# Designing a minibinder against a Hungatella LytTr DNA-binding domain protein

The target is a LytTr DNA-binding domain protein from Hungatella.

Target sequence: MVYNMDDICFLESYDRKTSLVLGKKKIRVKARLDVEEQRLSSYHFVRINQYNLINMLQIRSMEGDEIHMANGEKLYISSSRRKLFMEKYRKFAQENFSVV

Starting binder sequence: NVDVKKMNRGERFRLVKALIERMLSIIQNMERALDAGDKKAARRYLEELKRVNKIFLEYLFDFLIVATPKDFAEVKSETMELKKMAAEATARL

A model of the two together, with the target as the first chain:
């Protein structure tokens, strides 16, 4: 089955088990977050902590280090990744909210 | 020069909304110029739109990181509509 990258909310990995999260649906995949982080960086995915690789297109809002995803889940940016995340999100916003 | 980092969430929202309203006005002027066959004026409005868009993007990030879900969605929806309108007007040049 092939998934549209834009529809994936985030990837999560616990106990070496990785899933794609699409809304309320979780689909187990054979993938490593560190590998997918590099591969998916061109598709607006960003690593925010050891458990989650999130799709910036699916960010609904933010409050400090708390990121609210379109599926209603709240995820947290680790302190060590905050600077890089904010740099990537600033660039993403400039590309995706630009009127011209 | 406005220091957006000292502004509260409501002030940042109002600033971003004001810039969106300004861009809408510019696009509408561009559309009127095109309707009148005045492509020179239309090109001047497009350049003005590019300048305001740049200012908008400079303040956008600082709004996004404090926005409520409702205000985030409103700004996203409005910018997508402006992008569509601007693209359609540009295609008429």
């Amino acid at each position: 089955m092939v998934y549209n990258m834009d529809d994936i909310c985030f990837l999560e990995s616990y106990d070496r088990k990785t899933s794609l999260v699409l809304g309320k649906k979780k689909i187990r995949v054979k993938a490593r977050l560190d590998v997918e982080e590099q591969r998916l960086s061109s598709y607006h995915f960003v690593r925010i902590n050891q458990y989650n690789l999130i799709n910036m297109l699916q960010i609904r809002s933010m409050e400090g280090d708390e990121i609210h995803m379109a599926n209603g889940e709240k995820l947290y940016i680790s302190s060590s990744r905050r600077k890089l995340f904010m740099e990537k999100y600033r660039k993403f916003a400039q590309e995706n909210f630009s009127v011209v | 020069n406005v220091d957006v980092k000292k502004m509260n969430r409501g002030e940042r929202f109002r600033l971003v909304k004001a810039l969106i309203e300004r861009m809408l006005s510019i696009i509408q002027n561009m559309e009127r110029a095109l309707d009148a066959g005045d492509k020179k004026a239309a090109r001047r409005y497009l350049e003005e739109l590019k300048r305001v868009n740049k200012i908008f993007l400079e303040y956008l990030f600082d709004f996004l990181i404090v926005a409520t879900p409702k205000d985030f969605a409103e700004v996203k929806s409005e910018t997508m509509e402006l992008k569509k309108m601007a693209a359609e007007a540009t295609a008429r040049l």

All structures and binding outcomes here are computational predictions, and none has been measured.

## Binder helices 2 and 3 at target Y89 and F97

The first mutant changes the binder by L64→F/F72→E and comes out far behind the starting design in the prediction. Originally, both positions rest against target F97, and F72 also meets target R60. The mutant cannot be placed on the target with confidence, so there are no new contacts to read. Crowding at 64 or a charge beside the aromatic ring could be responsible, but the changes are not separated.

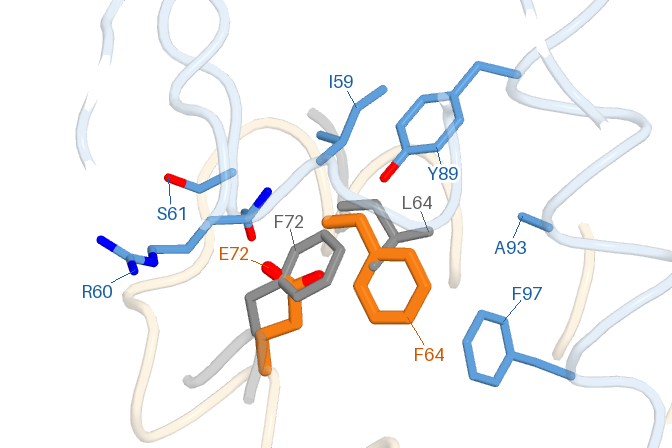
Binder changes L64→F/F72→E near target R60, Y89 and F97, with old side chains in gray, new ones in orange and target residues in blue. The close-ups each come from a single predicted structure, whose polar contacts are dashed; the text goes by what most predictions agree on, which may be fewer bonds.

With F61→D, computed binding goes down from the start. The binder's phenylalanine lies across target M86, Y89 and R90, whereas aspartate reaches only R90. Binder F72 picks up target Y89, but L64 loses target F97 and I65 loses target M62. A short, charged side chain seems a poor substitute for a ring on this largely nonpolar patch.

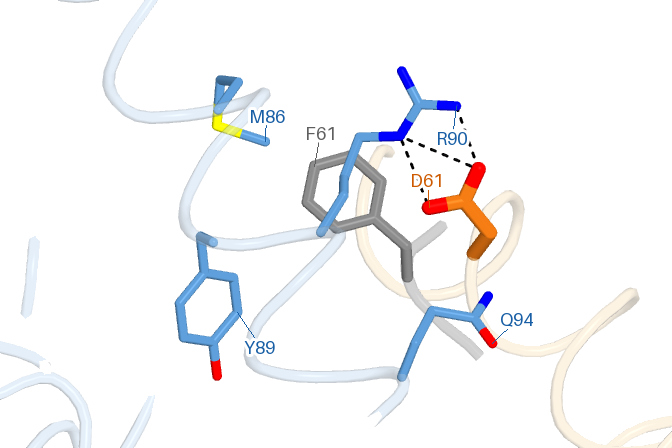
Binder change F61→D beside target M86, Y89, R90 and Q94.

L46→W leaves the prediction about level, and the starting design stays. Leucine only grazes target V100, while tryptophan settles against it. Extra contact with the very end of the target chain apparently adds little.

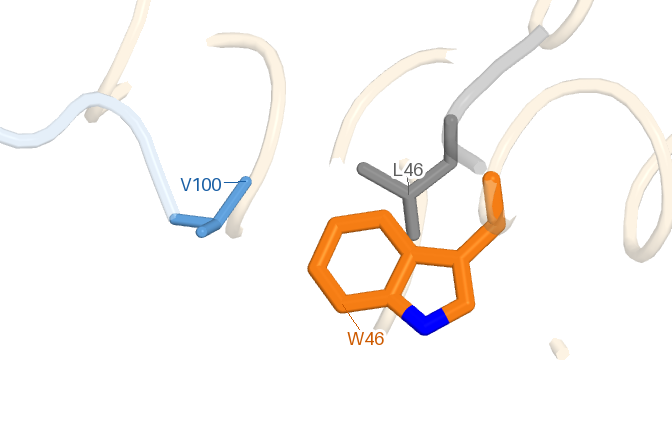
Binder change L46→W beside target V100.

The modelled interface improves with F72→H, which becomes the best design so far. Phenylalanine presses against target R60 and F97, while histidine sits lightly among target I59, R60, Y89 and F97. Lighter contact does not itself explain the gain, though a smaller, more polar ring may suit a site that mixes charged and aromatic groups.

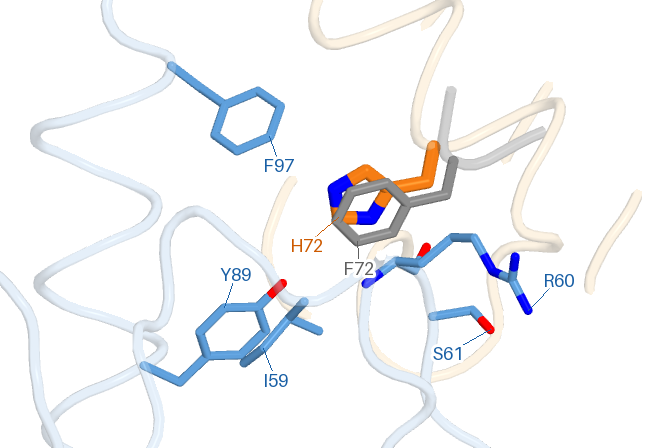
Binder change F72→H among target I59, R60, Y89 and F97.

## In and around the contact with the target's C-terminal tail

Added to the H72 design, N53→H/A86→L makes little difference to computed binding and is not kept. Binder N53 hydrogen bonds to target S98 and the backbone of V99. Histidine trades the S98 bond for one to the backbone of target V100, and binder L86 sits more firmly on V99 and V100 than alanine does. Elsewhere, binder K76 gains hydrogen bonds to target N96, but binder L49, F56 and L57 each give up some contact with the tail. The gains and losses may cancel.

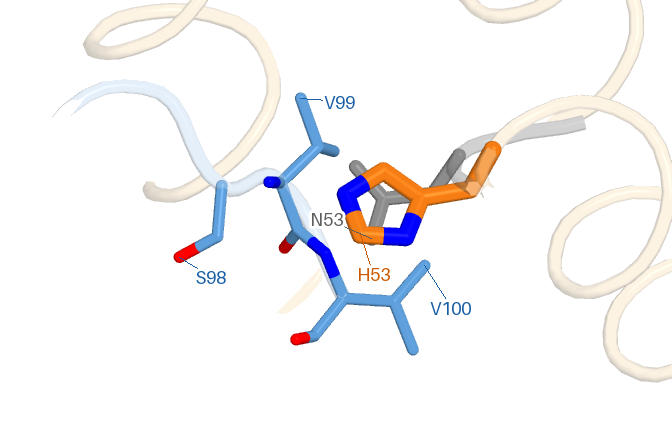
Binder change N53→H beside target S98, V99 and V100.

S77→K also comes out about even in the prediction and is set aside. Neither side chain makes lasting contact with the target, which fits a position outside the interface.

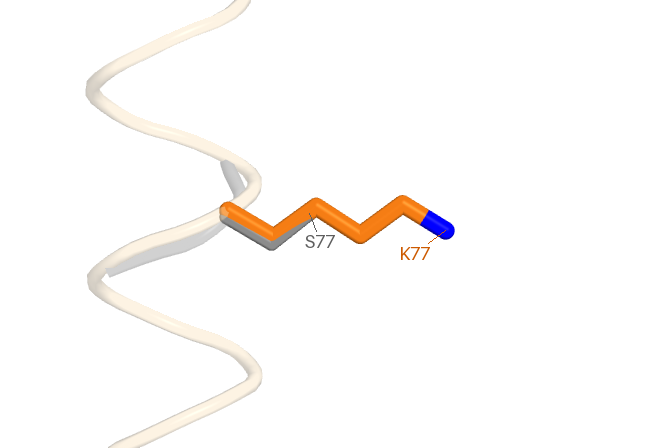
Binder change S77→K, with no target residue near enough to be drawn.

Computed binding drops sharply with L49→V/T79→Y. In the best design so far, L49 lies against target V99 and V100, and T79 against target F97. The mutant has no reliably modelled binding position. Valine may be too short to support the tail, or tyrosine too bulky beside F97, and this pair cannot tell us which.

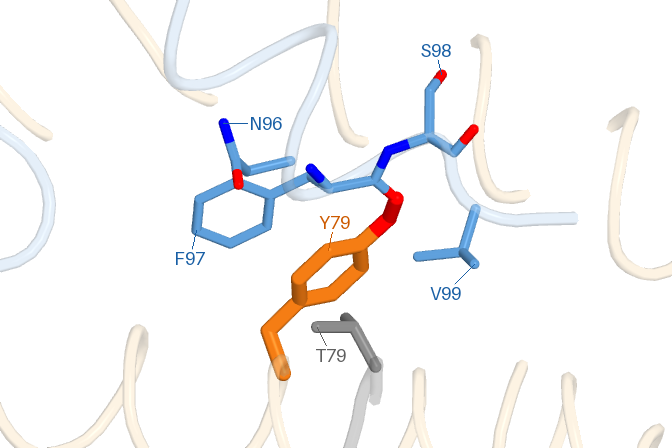
Binder change T79→Y near target N96, F97, S98 and V99.

## The target's helix, strand and tail

F61→D, this time made on the H72 design, falls far behind in the prediction. Aspartate again keeps target R90 while losing M86 and Y89, and binder I65 again loses target M62. A new hydrogen bond from binder H72 to target Y89 does not make up the difference. Seeing a loss in both backgrounds strengthens the inference that position 61 needs a broad nonpolar surface.

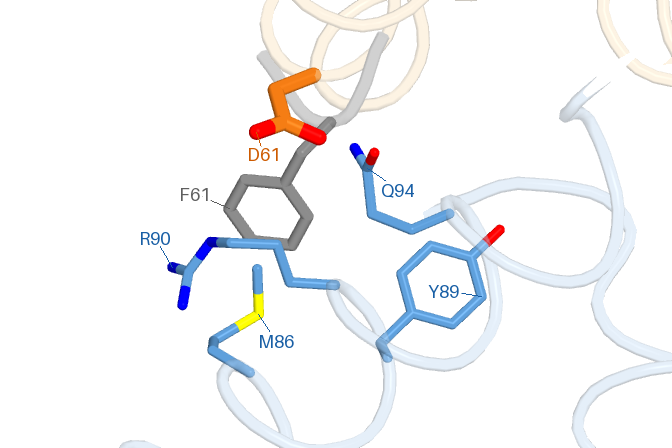
Binder change F61→D with target M86, Y89, R90 and Q94.

The modelled interface deteriorates with I65→T. Both side chains touch target M62, and binder L57 even gains target F97, so the contacts alone do not explain it. Threonine is smaller and carries a hydroxyl, which may make it a poorer partner for methionine.

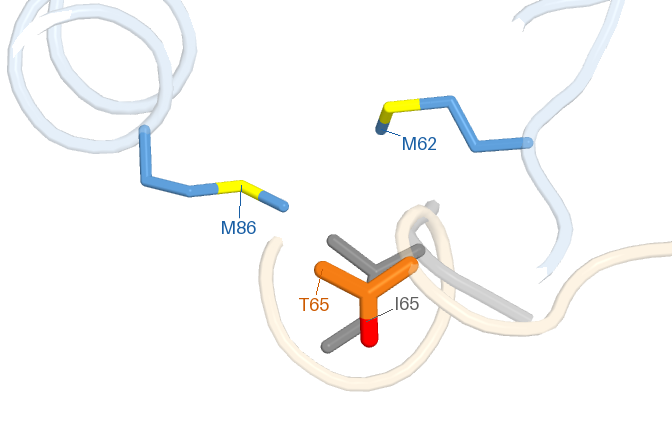
Binder change I65→T near target M62 and M86.

K83→Q leaves computed binding essentially unchanged. Glutamine keeps the lysine's contact with target V99, reaches target S98, and hydrogen bonds to the target backbone at N96 and S98, while binder L49 loses V99. New hydrogen bonds often replace bonds to water, which may be why they bring no net gain. F72→H remains the only change carried forward.

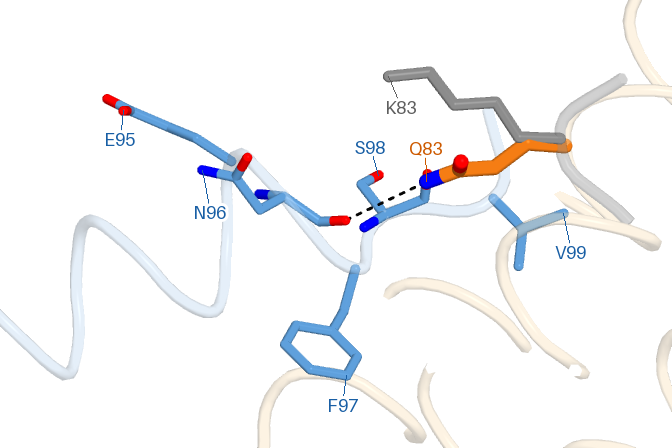
Binder change K83→Q beside target N96, S98 and V99.

Y59→V/P69→E comes out ahead in the prediction, and both changes join the best design so far. Binder position 59 has no persistent target contact before or after. P69 rests on target R60 and S61, whereas glutamate lies along R60 and forms a salt bridge with it. That pairing of opposite charges is a plausible source of the gain, but an indirect effect of V59 cannot be excluded.

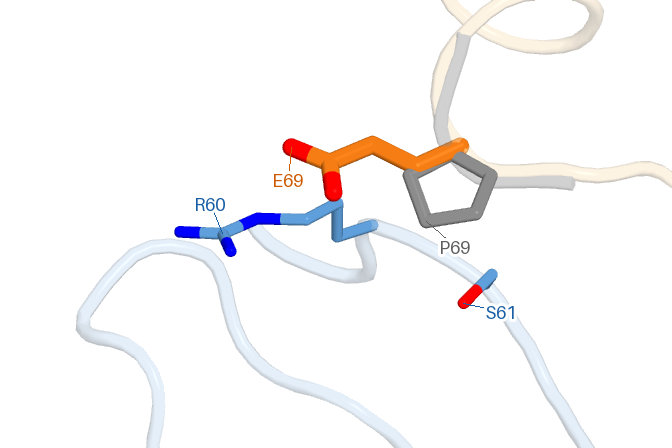
Binder change P69→E beside target R60 and S61.

## The side chains surrounding target F97

With L64→Y/K83→E, the modelled interface deteriorates badly. In the best design so far, L64 touches target Y89 and F97, and K83 touches target V99. No trustworthy arrangement of the mutant complex emerges. Both mutants with an aromatic ring at 64 fare this way, which suggests limited room, although each carries another change that could be to blame.

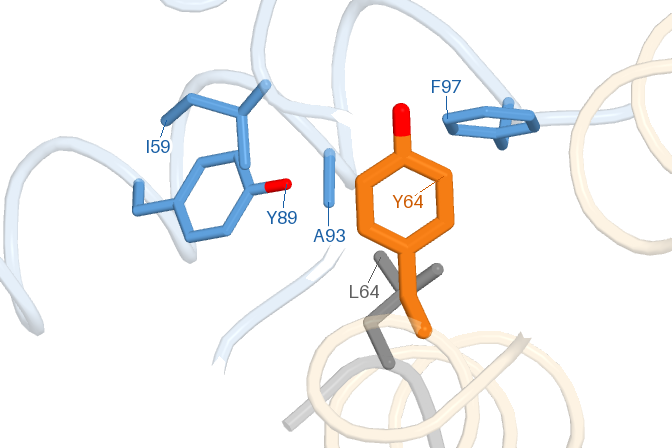
Binder change L64→Y among target I59, Y89, A93 and F97.

Computed binding goes up with K76→I, and the change is carried forward. Lysine and isoleucine both lie against target F97, but isoleucine offers the ring a branched hydrocarbon surface without a charge. The gain comes even though binder F56 loses target F97, L60 loses target A93 and I65 loses target M62. The chemical match at F97 may matter more than the spread of contacts.

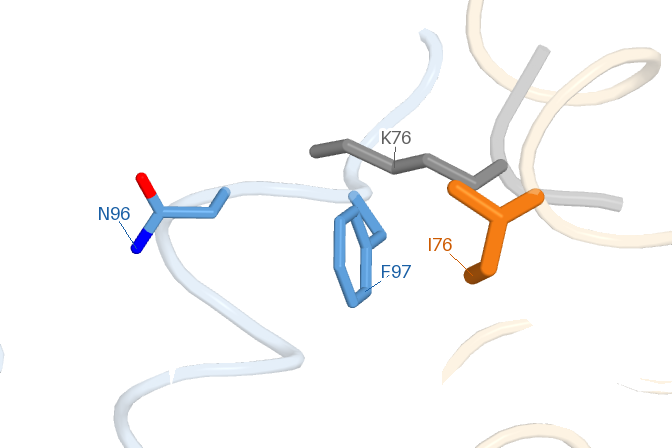
Binder change K76→I beside target N96 and F97.

L64→K/A67→E lands far behind this new best design so far in the prediction. Lysine gives up the leucine's contacts with target Y89 and F97 and only brushes target M62. Position 67 shifts from skimming target S61 and M62 to skimming target R60. Binder V66 gains R60 as binder E69 stops lying against it, and binder K83 adds a hydrogen bond to the backbone of target E95. Losing leucine from the aromatic patch is a likely cause, though E67 may contribute.

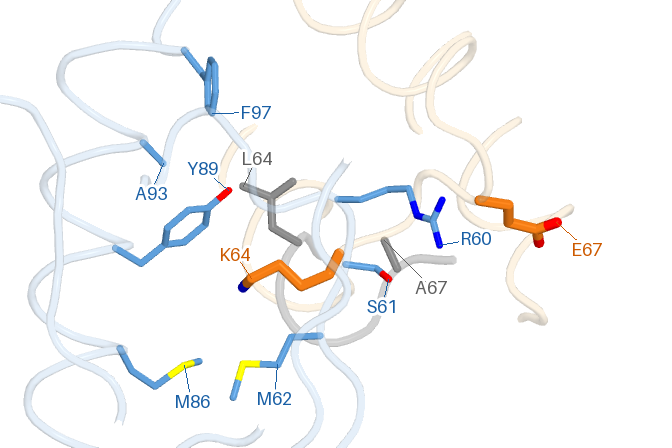
Binder changes L64→K/A67→E near target R60, M62, Y89 and F97.

## Binder helix 2 along target Q94 to V100

L57→Y sends computed binding down. Leucine touches target Q94 and S98, while tyrosine keeps only Q94, and the return of binder I65 to target M62 does not compensate. The longer, rigid side chain may fit less well where the target's helix gives way to its tail.

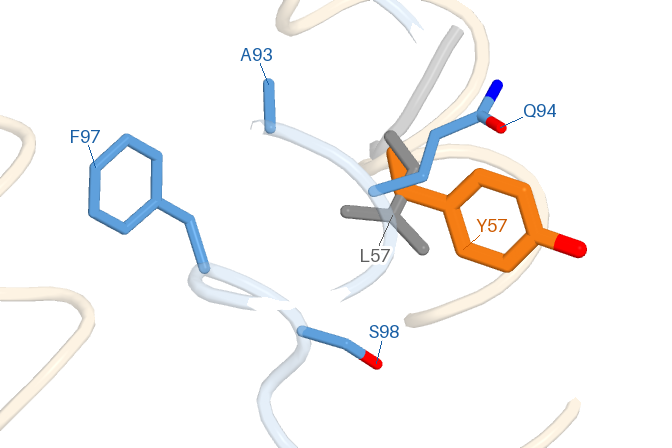
Binder change L57→Y near target A93, Q94, F97 and S98.

The L49→F mutant comes out behind in the prediction as well. Both side chains contact target V99 and V100, so no lost partner accounts for the result. A flat ring may simply nest against these valines less well than leucine does.

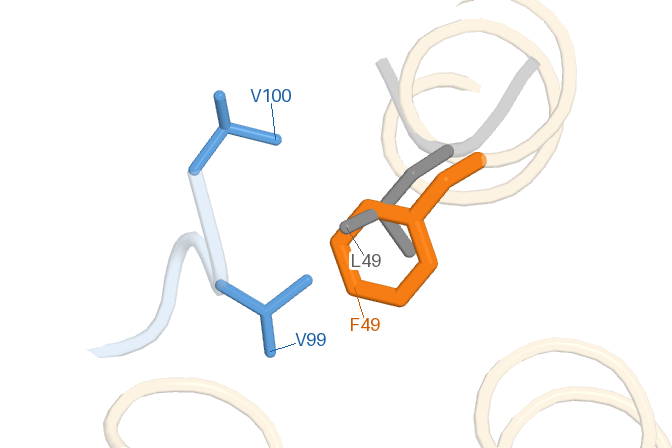
Binder change L49→F beside target V99 and V100.

With N53→V, the modelled interface holds about steady, and the change is not kept. Valine loses the asparagine's hydrogen bonds to target S98 and the V99 backbone but lies against target S98, V99 and V100. Nonpolar contact can apparently stand in for those bonds.

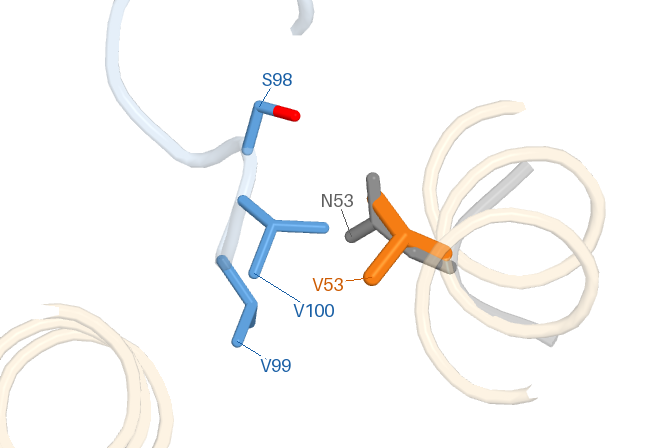
Binder change N53→V beside target S98, V99 and V100.

## The whole interface

The best design overall carries Y59→V/P69→E/F72→H/K76→I and comes out far ahead of the start in the prediction, with a confidently modelled interface.

Final binder sequence: NVDVKKMNRGERFRLVKALIERMLSIIQNMERALDAGDKKAARRYLEELKRVNKIFLEVLFDFLIVATEKDHAEVISETMELKKMAAEATARL

In this model, binder H72 hydrogen bonds to the backbone of target I59, and binder D62 forms a salt bridge with target R90. Binder E69 still lies against target R60, but their salt bridge is absent, so that bond is uncertain.

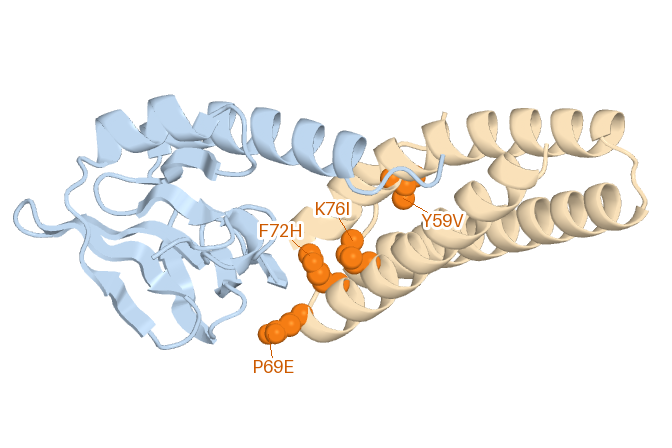
The whole final complex, with the target in pale blue, the binder in pale orange and side chains that differ from the start as orange spheres.

The predictions favor a binder that surrounds the target's tail with nonpolar side chains of moderate size. Binder L60, L64, I76, T79 and M80 gather around target F97, with isoleucine preferred to lysine at 76. Binder M23, L49 and L82 meet target V99. On the target's helix, the predictions favor phenylalanine at binder position 61, spanning target M86, Y89 and R90, with isoleucine nearby at 65. Near target R60 they favor more polar side chains: histidine at 72 and probably glutamate at 69, which is tested only together with V59.

Binder positions 46, 53, 77 and 83 each tolerate a single change without predicted benefit. The changes to avoid are aspartate at 61, threonine at 65, and the aromatic replacements tried for leucine at 49 and 57. Leucine is also the safest choice at 64, although the evidence against a ring or a charge there comes only from paired changes, as does the case against valine at 49, glutamate at 67, 72 or 83, and tyrosine at 79.